How does a small antibody domain grip a row of β-strands whose exposed side chains mix greasy, polar and charged groups? Any surface it covers must give up its water, and the binder has to repay that cost. Here the target is a DUF4625 domain-containing protein from Flavobacterium, and the binder is a nanobody.

Target sequence: MKKIVLFLAVAVFAGCSSSDDAAKVELYLTSDGAQRPFFAETTQDVNADGENAILVYADRTGEQLNFDVVVGATGDNVVEHVEFIPNVSEGTVYQINDVFYSNVSVNSDTRLKGVFSGNLSDGTVEKYIECTFDVKKNASN

Starting nanobody: EVQLVESGGGLVQAGGSLRLSCVASGITIEDGVLAWYRQPPGNERDWVATIAGDAEMYADSVKGRFTVSRDNAKNTLYLQMNSLEPEDTATYYCWDLADEIWGQGTLVTVSS

Backbone model:
């Protein structure tokens, strides 16, 4: 049961001059006890509160996860506006409604790294999620 | 070098109580997001409870019966399980979100 074989999606660890040369999955979401990788893209724009933020758009087949962090913000509870769509065909959106925790350890011009966990709600149903992310800012073009 | 070691599992009768422990090394649990998951026989792992910062979060199926806590001095996470039911039978795992590390698991069997 140990692990890594069962979770091995498509990540390939290759020998390199640095640990960053291998293809890396930048974001993992856990919901309903299942951890899985998402493809993440970032852009810098004004968030829903009018703040200059790094907006993260993450997806995998049939699912979406969005959130933002104010540019340069680090520490506890700085991940905002989390939206999780577990079935894009259905379109139900889960958002922060209750107990939620985050921490951002890196927030630079090129990198956003952190974690969050908590209960999201669609208004009637709560869904617990966990996320780790270490995403690079994509160049505009 | 991060390691999580669960203990405290065993056989218990329905209605009984059990306390699980997860001793962490290589991290300080005070700053961590740590969770309990369980895997019933023949099923997927299900989330049970999480402790993060000052927050405690519970799955609906265990709310009111289970309590997660930590002892920062002992670097140990606990799961107090009361009013156990046969459906609580599972291998219980400690999980560290930031390092993506599981413990080895401890088996809880609840007999009717």
């Amino acid at each position: 049961m140990k692990k890594i074989v069962l979770f091995l999606a498509v990540a390939v660890f290759a020998g390199c001059s640095s640990s960053d040369d291998a293809a890396k999955v930048e974001l993992y979401l856990t919901s309903d006890g299942a951890q899985r990788p998402f493809f993440a893209e970032t852009t810098q724009d004004v968030n829903a509160d009018g703040e200059n933020a790094i907006l993260v758009y993450a997806d995998r087949t049939g699912e979406q996860l969005n959130f933002d962090v104010v540019v340069g913000a680090t520490g506890d509870n700085v991940v905002e506006h989390v939206e999780f769509i577990p079935n894009v065909s259905e379109g139900t959106v889960y958002q922060i409604n209750d107990v939620f925790y985050s921490n951002v350890s890196v927030n630079s011009d090129t990198r956003l790294k952190g974690v969050f966990s908590g209960n999201l709600s669609d208004g009637t149903v709560e869904k617990y999620i966990e996320c780790t992310f270490d995403v690079k800012k994509n160049a505009s073009n | 070098e991060v390691q999580l070691v669960e203990s405290g599992g065993g056989l218990v009768q329905a209605g009984g109580s059990l306390r699980l422990s997860c001793v962490a090394s290589g991290i300080t649990i005070e700053d961590g997001v740590l969770a309990w998951y369980r895997q019933p026989p023949g099923n997927e792992r299900d989330w049970v409870a999480t402790i993060a910062g000052d927050a405690e979060m519970y799955a609906d199926s265990v709310k009111g019966r289970f309590t997660v806590s930590r002892d920062n001095a002992k670097n140990t996470l606990y799961l107090q399980m009361n009013s156990l039911e046969p459906e609580d039978t599972a291998t219980y795992y400690c999980w560290d979100l930031a390092d993506e590390i599981w413990g080895q698991g401890t088996l809880v069997t609840v007999s009717s």

All structures and effects on binding below come from computer modelling of the interface, and none is measured. Numbering runs sequentially along each chain and follows no antibody scheme.

At the start, the binder's V33 and A52 rest on target Y101, while its W47, T50 and M57 gather around target Y128. Binder Y37 and W95 hydrogen-bond to target E130, and binder L97 and E100 reach target T132. Each candidate alters the current lead, initially this starting nanobody.

What is the net effect on binding of T50S+G53A+L97F?

Prediction: a net loss. In the lead, T50 in CDR2 hydrogen-bonds to and lies against target Y128, G53 grazes target Y101, and L97 in CDR3 rests on target E130 and T132. The candidate has no reliable pose, and the three substitutions cannot be judged separately.

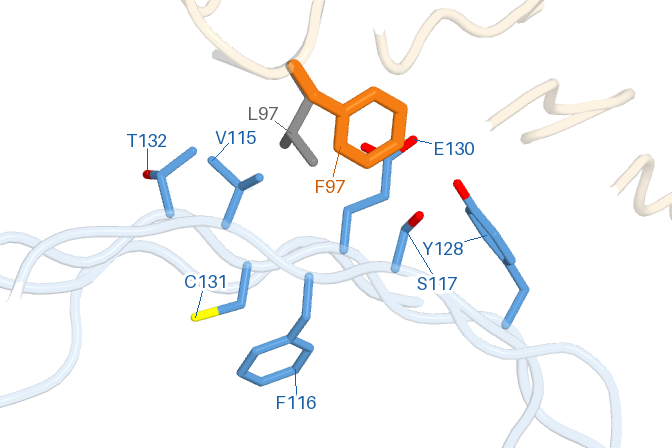
L97F overlaid on the earlier pose near target V115, E130 and T132, with the old side chain gray, the new one orange and target residues blue. Here and below, any dashes link polar atoms that lie close in one sampled model; some don't hold up in repeat predictions, and the text doesn't count them.

True or false: A52V strengthens binding.

Prediction: false, binding weakens. The CDR2 alanine sits against the ring of target Y101. With valine, no convincing placement emerges, perhaps because a branched side chain needs more room than the ring allows.

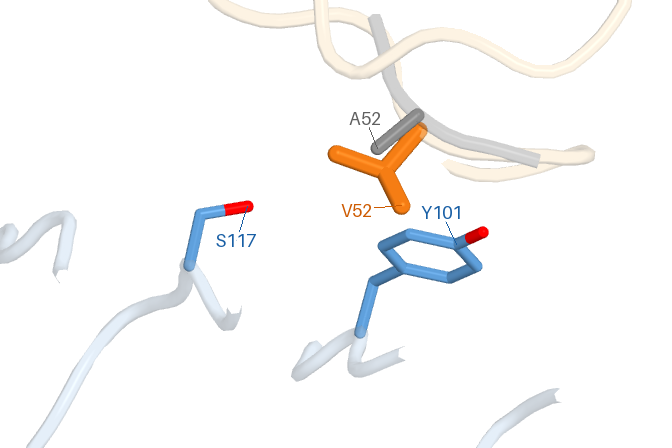
A52V overlaid on the earlier pose beside target Y101 and S117.

Is L97K beneficial, detrimental or neutral?

Prediction: detrimental. Lysine might seem a natural partner for target E130, but the modelled pose is too uncertain to show a salt bridge. Leucine's nonpolar contact with target E130 and T132 may be worth more than a charge that is costly to bury.

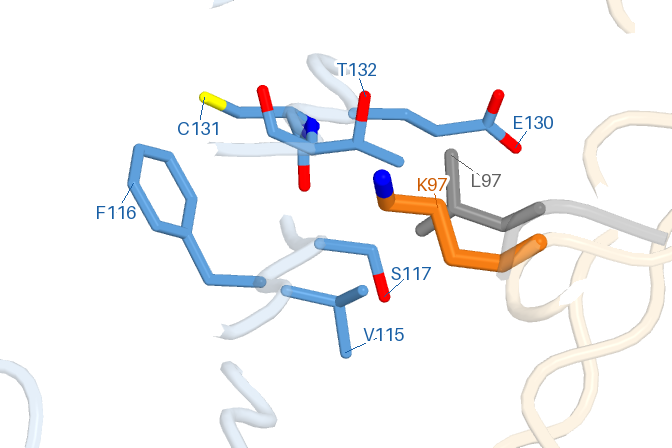
L97K overlaid on the earlier pose near target V115, E130 and T132.

Is T50P an upgrade over the current lead?

Prediction: no, a downgrade. Proline lacks the hydroxyl that threonine can offer target Y128, and it constrains the backbone. Either could matter, and there is no dependable pose to tell us which.

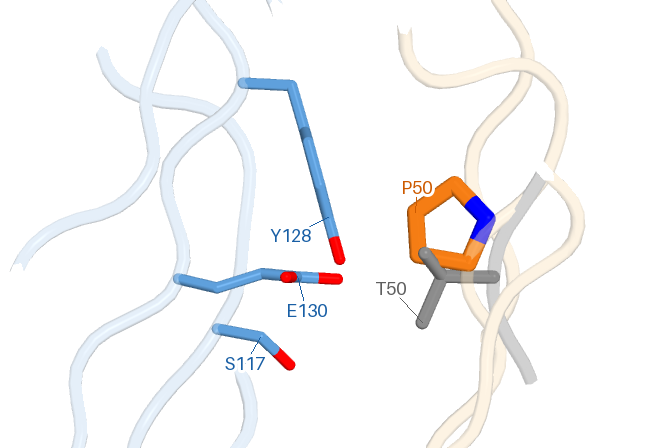
T50P overlaid on the earlier pose beside target S117, Y128 and E130.

What happens to binding with A98W?

Prediction: a net loss. This CDR3 alanine only brushes target V115. The tryptophan candidate finds no settled position, so its large, rigid ring may not fit the available space.

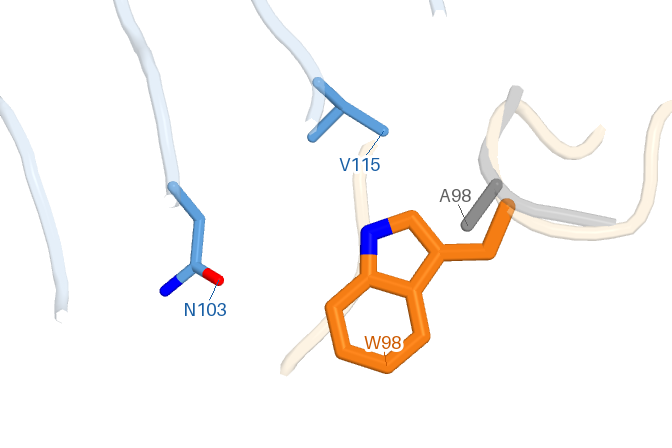
A98W overlaid on the earlier pose near target N103 and V115.

True or false: A35T+L97F+E100V improves binding.

Prediction: false, binding is essentially unchanged. In the lead, A35 in CDR1 skims target E130, L97 lies on target E130 and T132, and E100 in CDR3 hydrogen-bonds to target T132. The new contacts are uncertain, leaving the tie unexplained. The starting nanobody remains the lead.

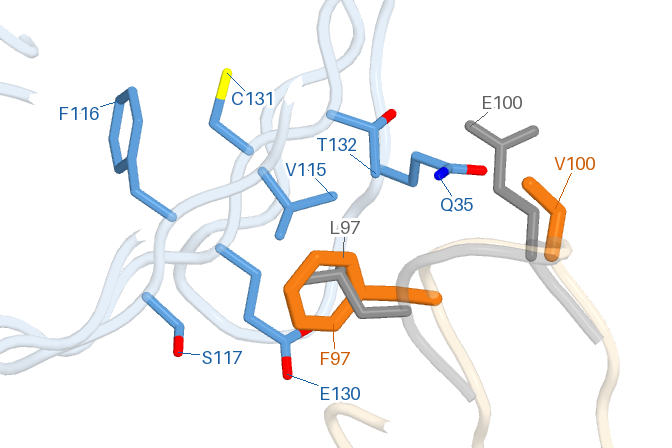
L97F and E100V with target Q35, V115, E130 and T132.

Which label suits A98M: beneficial, detrimental or neutral?

Prediction: beneficial, by a large margin. Where alanine hardly reaches target V115, methionine packs against both that valine and target N103. Its slender, flexible chain probably adapts to a space that tryptophan cannot use. A98M is carried forward in the new lead.

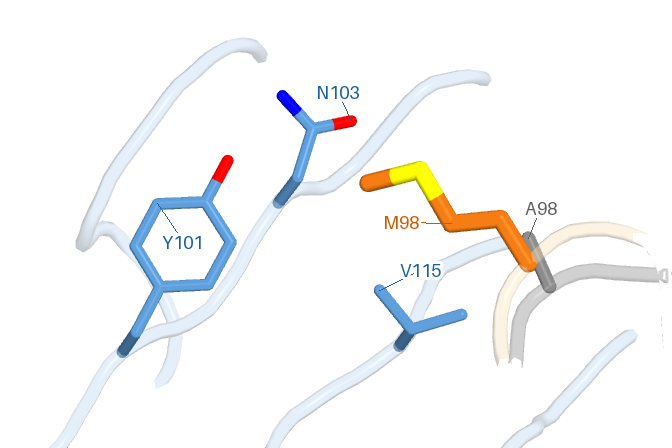
A98M with target Y101, N103 and V115.

Would D31E+T50V+L97Y be an upgrade?

Prediction: no, a steep downgrade. D31 in CDR1 has no lasting contact with the target. Valine removes the hydroxyl of T50, which hydrogen-bonds to target Y128, and tyrosine puts a ring where L97 meets target E130 and T132. The pose becomes unreliable, and no single substitution can be blamed.

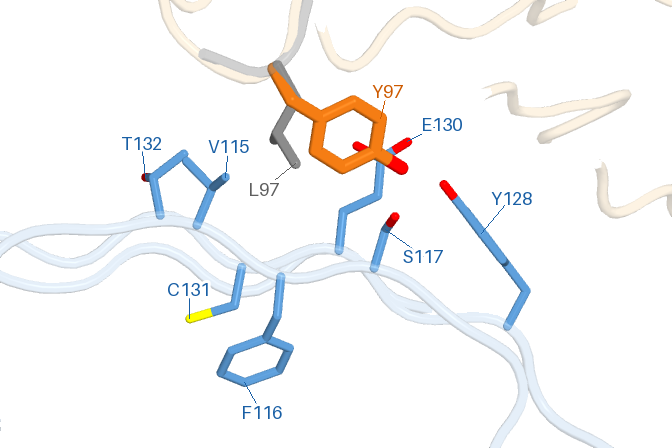
L97Y overlaid on the earlier pose near target V115, E130 and T132.

What is the net effect of the CDR2 substitutions A55L+E56I+M57F?

Prediction: a large gain. A55 and E56 only graze target V99. Now L55 packs against target V99 and F100, I56 makes no steady contact, and F57 covers the same patch as methionine, target V99, S117, G118 and Y128. Glycine has no side chain, so this patch plausibly leaves room for a flat ring.

Elsewhere, binder V33 gains target V115, and framework Y37 packs on and hydrogen-bonds to target T30. Binder Y37 and T50 lose their packing on target E130 and Y128 respectively, and binder K63 loses a salt bridge to target E126. The three substitutions share the credit, and all join M98 in the lead.

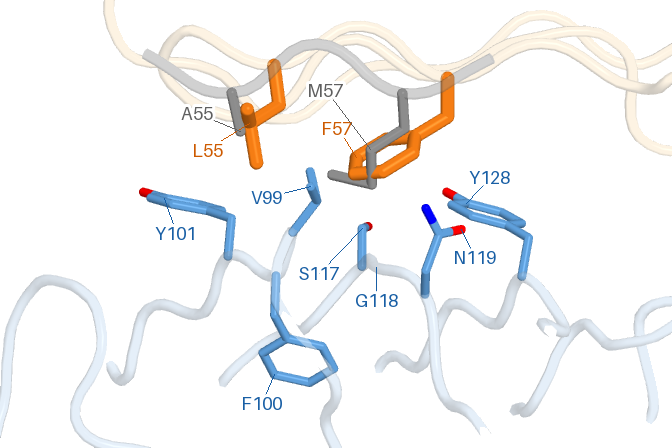
M57F and A55L with target V99, F100, S117, G118 and Y128.

True or false: G53V+F57L+E100F tightens binding.

Prediction: false, binding is much weaker. Like glycine, V53 only brushes target Y101. L57 keeps most of phenylalanine's partners but loses target S117. Binder F100 gives up the hydrogen bond to target T132 while packing on target Y28, Q35 and T132. Framework W47 slips off target T30 and G33, and binder L97 stops packing on target T132. These losses may outweigh new hydrogen bonds from binder W95 to target E130 and from the L97 backbone to target T132, though the responsible substitution is unknown.

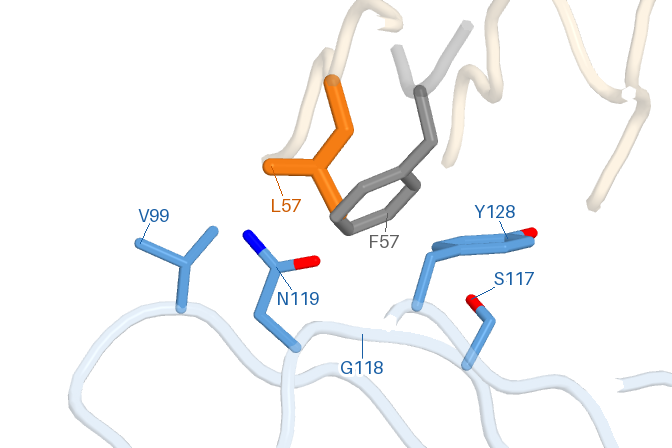
F57L with target V99, S117, G118 and Y128.

Should A52D+L55W+L97N be called beneficial, detrimental or neutral?

Prediction: strongly detrimental. Aspartate brings charge to A52's contact with target Y101, and tryptophan enlarges L55 beside target V99 and F100. Asparagine puts a polar amide where L97 now covers target V115, E130 and T132. No credible pose results, and any of the three could contribute.

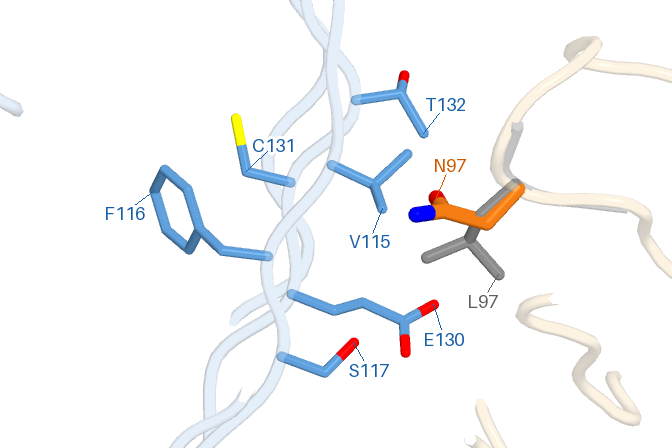
L97N overlaid on the earlier pose near target V115, E130 and T132.

Is T50D+F57W+L97F a step up from the current lead?

Prediction: no, a long step down. T50 hydrogen-bonds to target Y128 and E130 in this lead, so aspartate might be repelled by the glutamate. Larger side chains also replace F57, over target G118, and L97, over target V115. With the pose in doubt, these possible causes stay entangled.

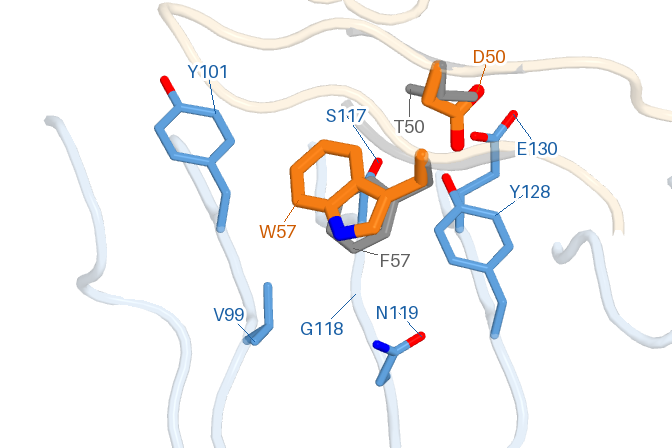
F57W and T50D overlaid on the earlier pose near target V99, G118, Y128 and E130.

How does binding change with M98R?

Prediction: a large net loss. M98 packs on target N103 and V115, and its backbone hydrogen-bonds to target K113. Arginine yields no trustworthy placement. It is long and flexible too, so its bulky, charged tip is the likely difficulty beside a valine and near a lysine.

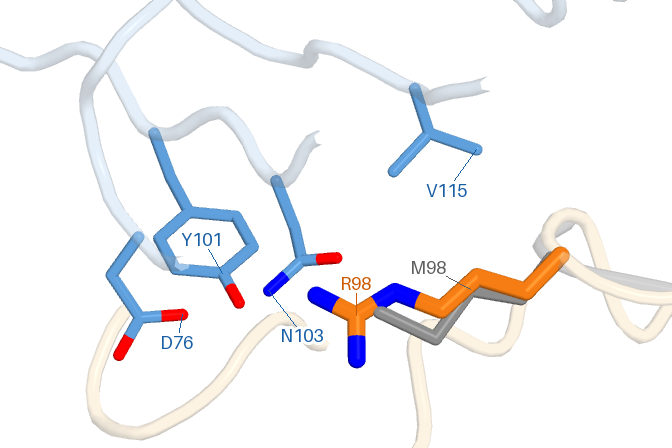
M98R overlaid on the earlier pose near target Y101, N103 and V115.

True or false: L55Y strengthens binding.

Prediction: false, binding falls sharply. Leucine nestles against target V99 and F100, whereas the tyrosine candidate has no well-defined pose. A neighbouring phenylalanine might invite ring stacking, but this spot seems to suit a smaller aliphatic group.

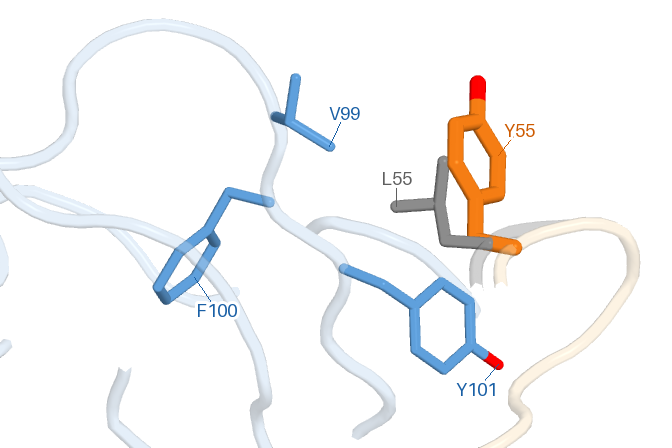
L55Y overlaid on the earlier pose beside target V99, F100 and Y101.

Beneficial, detrimental or neutral: which describes E100I?

Prediction: beneficial. Glutamate lies against and hydrogen-bonds to target T132, while isoleucine instead packs on target E26 and Y28. Nonpolar contact with the tyrosine, and removal of a negative charge near target E26, may explain the gain. Binder W47 adds a hydrogen bond to target E130, binder L97 trades packing on target T132 for a backbone hydrogen bond, and binder M98 loses its bond to target K113. The lead takes on E100I.

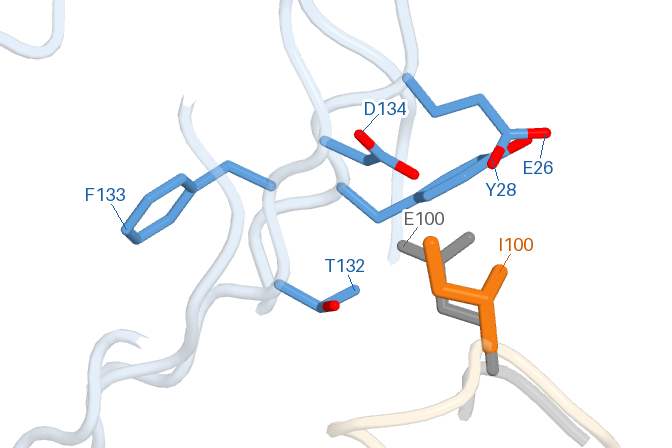
E100I with target E26, Y28 and T132.

The best design overall is therefore A55L+E56I+M57F+A98M+E100I. Its interface is modelled with confidence, and it is predicted to bind far better than the starting nanobody.

Final nanobody: EVQLVESGGGLVQAGGSLRLSCVASGITIEDGVLAWYRQPPGNERDWVATIAGDLIFYADSVKGRFTVSRDNAKNTLYLQMNSLEPEDTATYYCWDLMDIIWGQGTLVTVSS

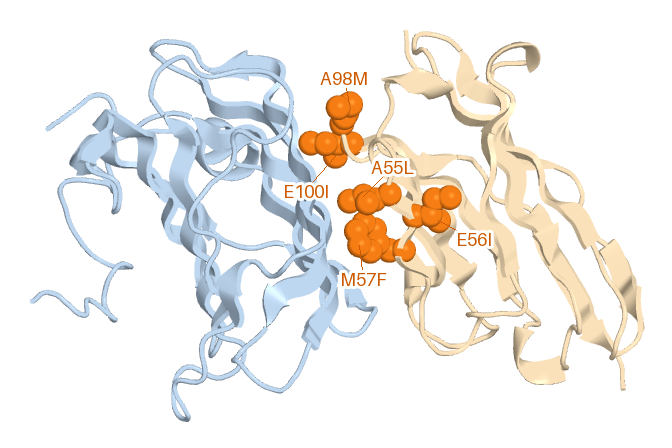
The whole final complex, with the target pale blue, the binder pale orange and side chains that differ from the start as orange spheres.

So what does this target want? The predictions favor well-fitted nonpolar side chains around a hydrogen-bonded centre. The clearest evidence is for flexible methionine at binder position 98, against target N103 and V115, and isoleucine at binder position 100, against target E26 and Y28. Binder L55 and F57, introduced together with I56, cover the patch around target V99, F100 and G118.

The predictions also favor keeping binder V33 and the small A52 against target Y101, and binder L97 over target V115 and E130. Binder Y37, W47 and T50 supply the hydrogen bonds to target T30, G33, Y128 and E130, although only T50 is varied here. Judged singly, the binder changes to avoid are valine at 52, proline at 50, tyrosine at 55, tryptophan at 98, and positive charge at 97 or 98.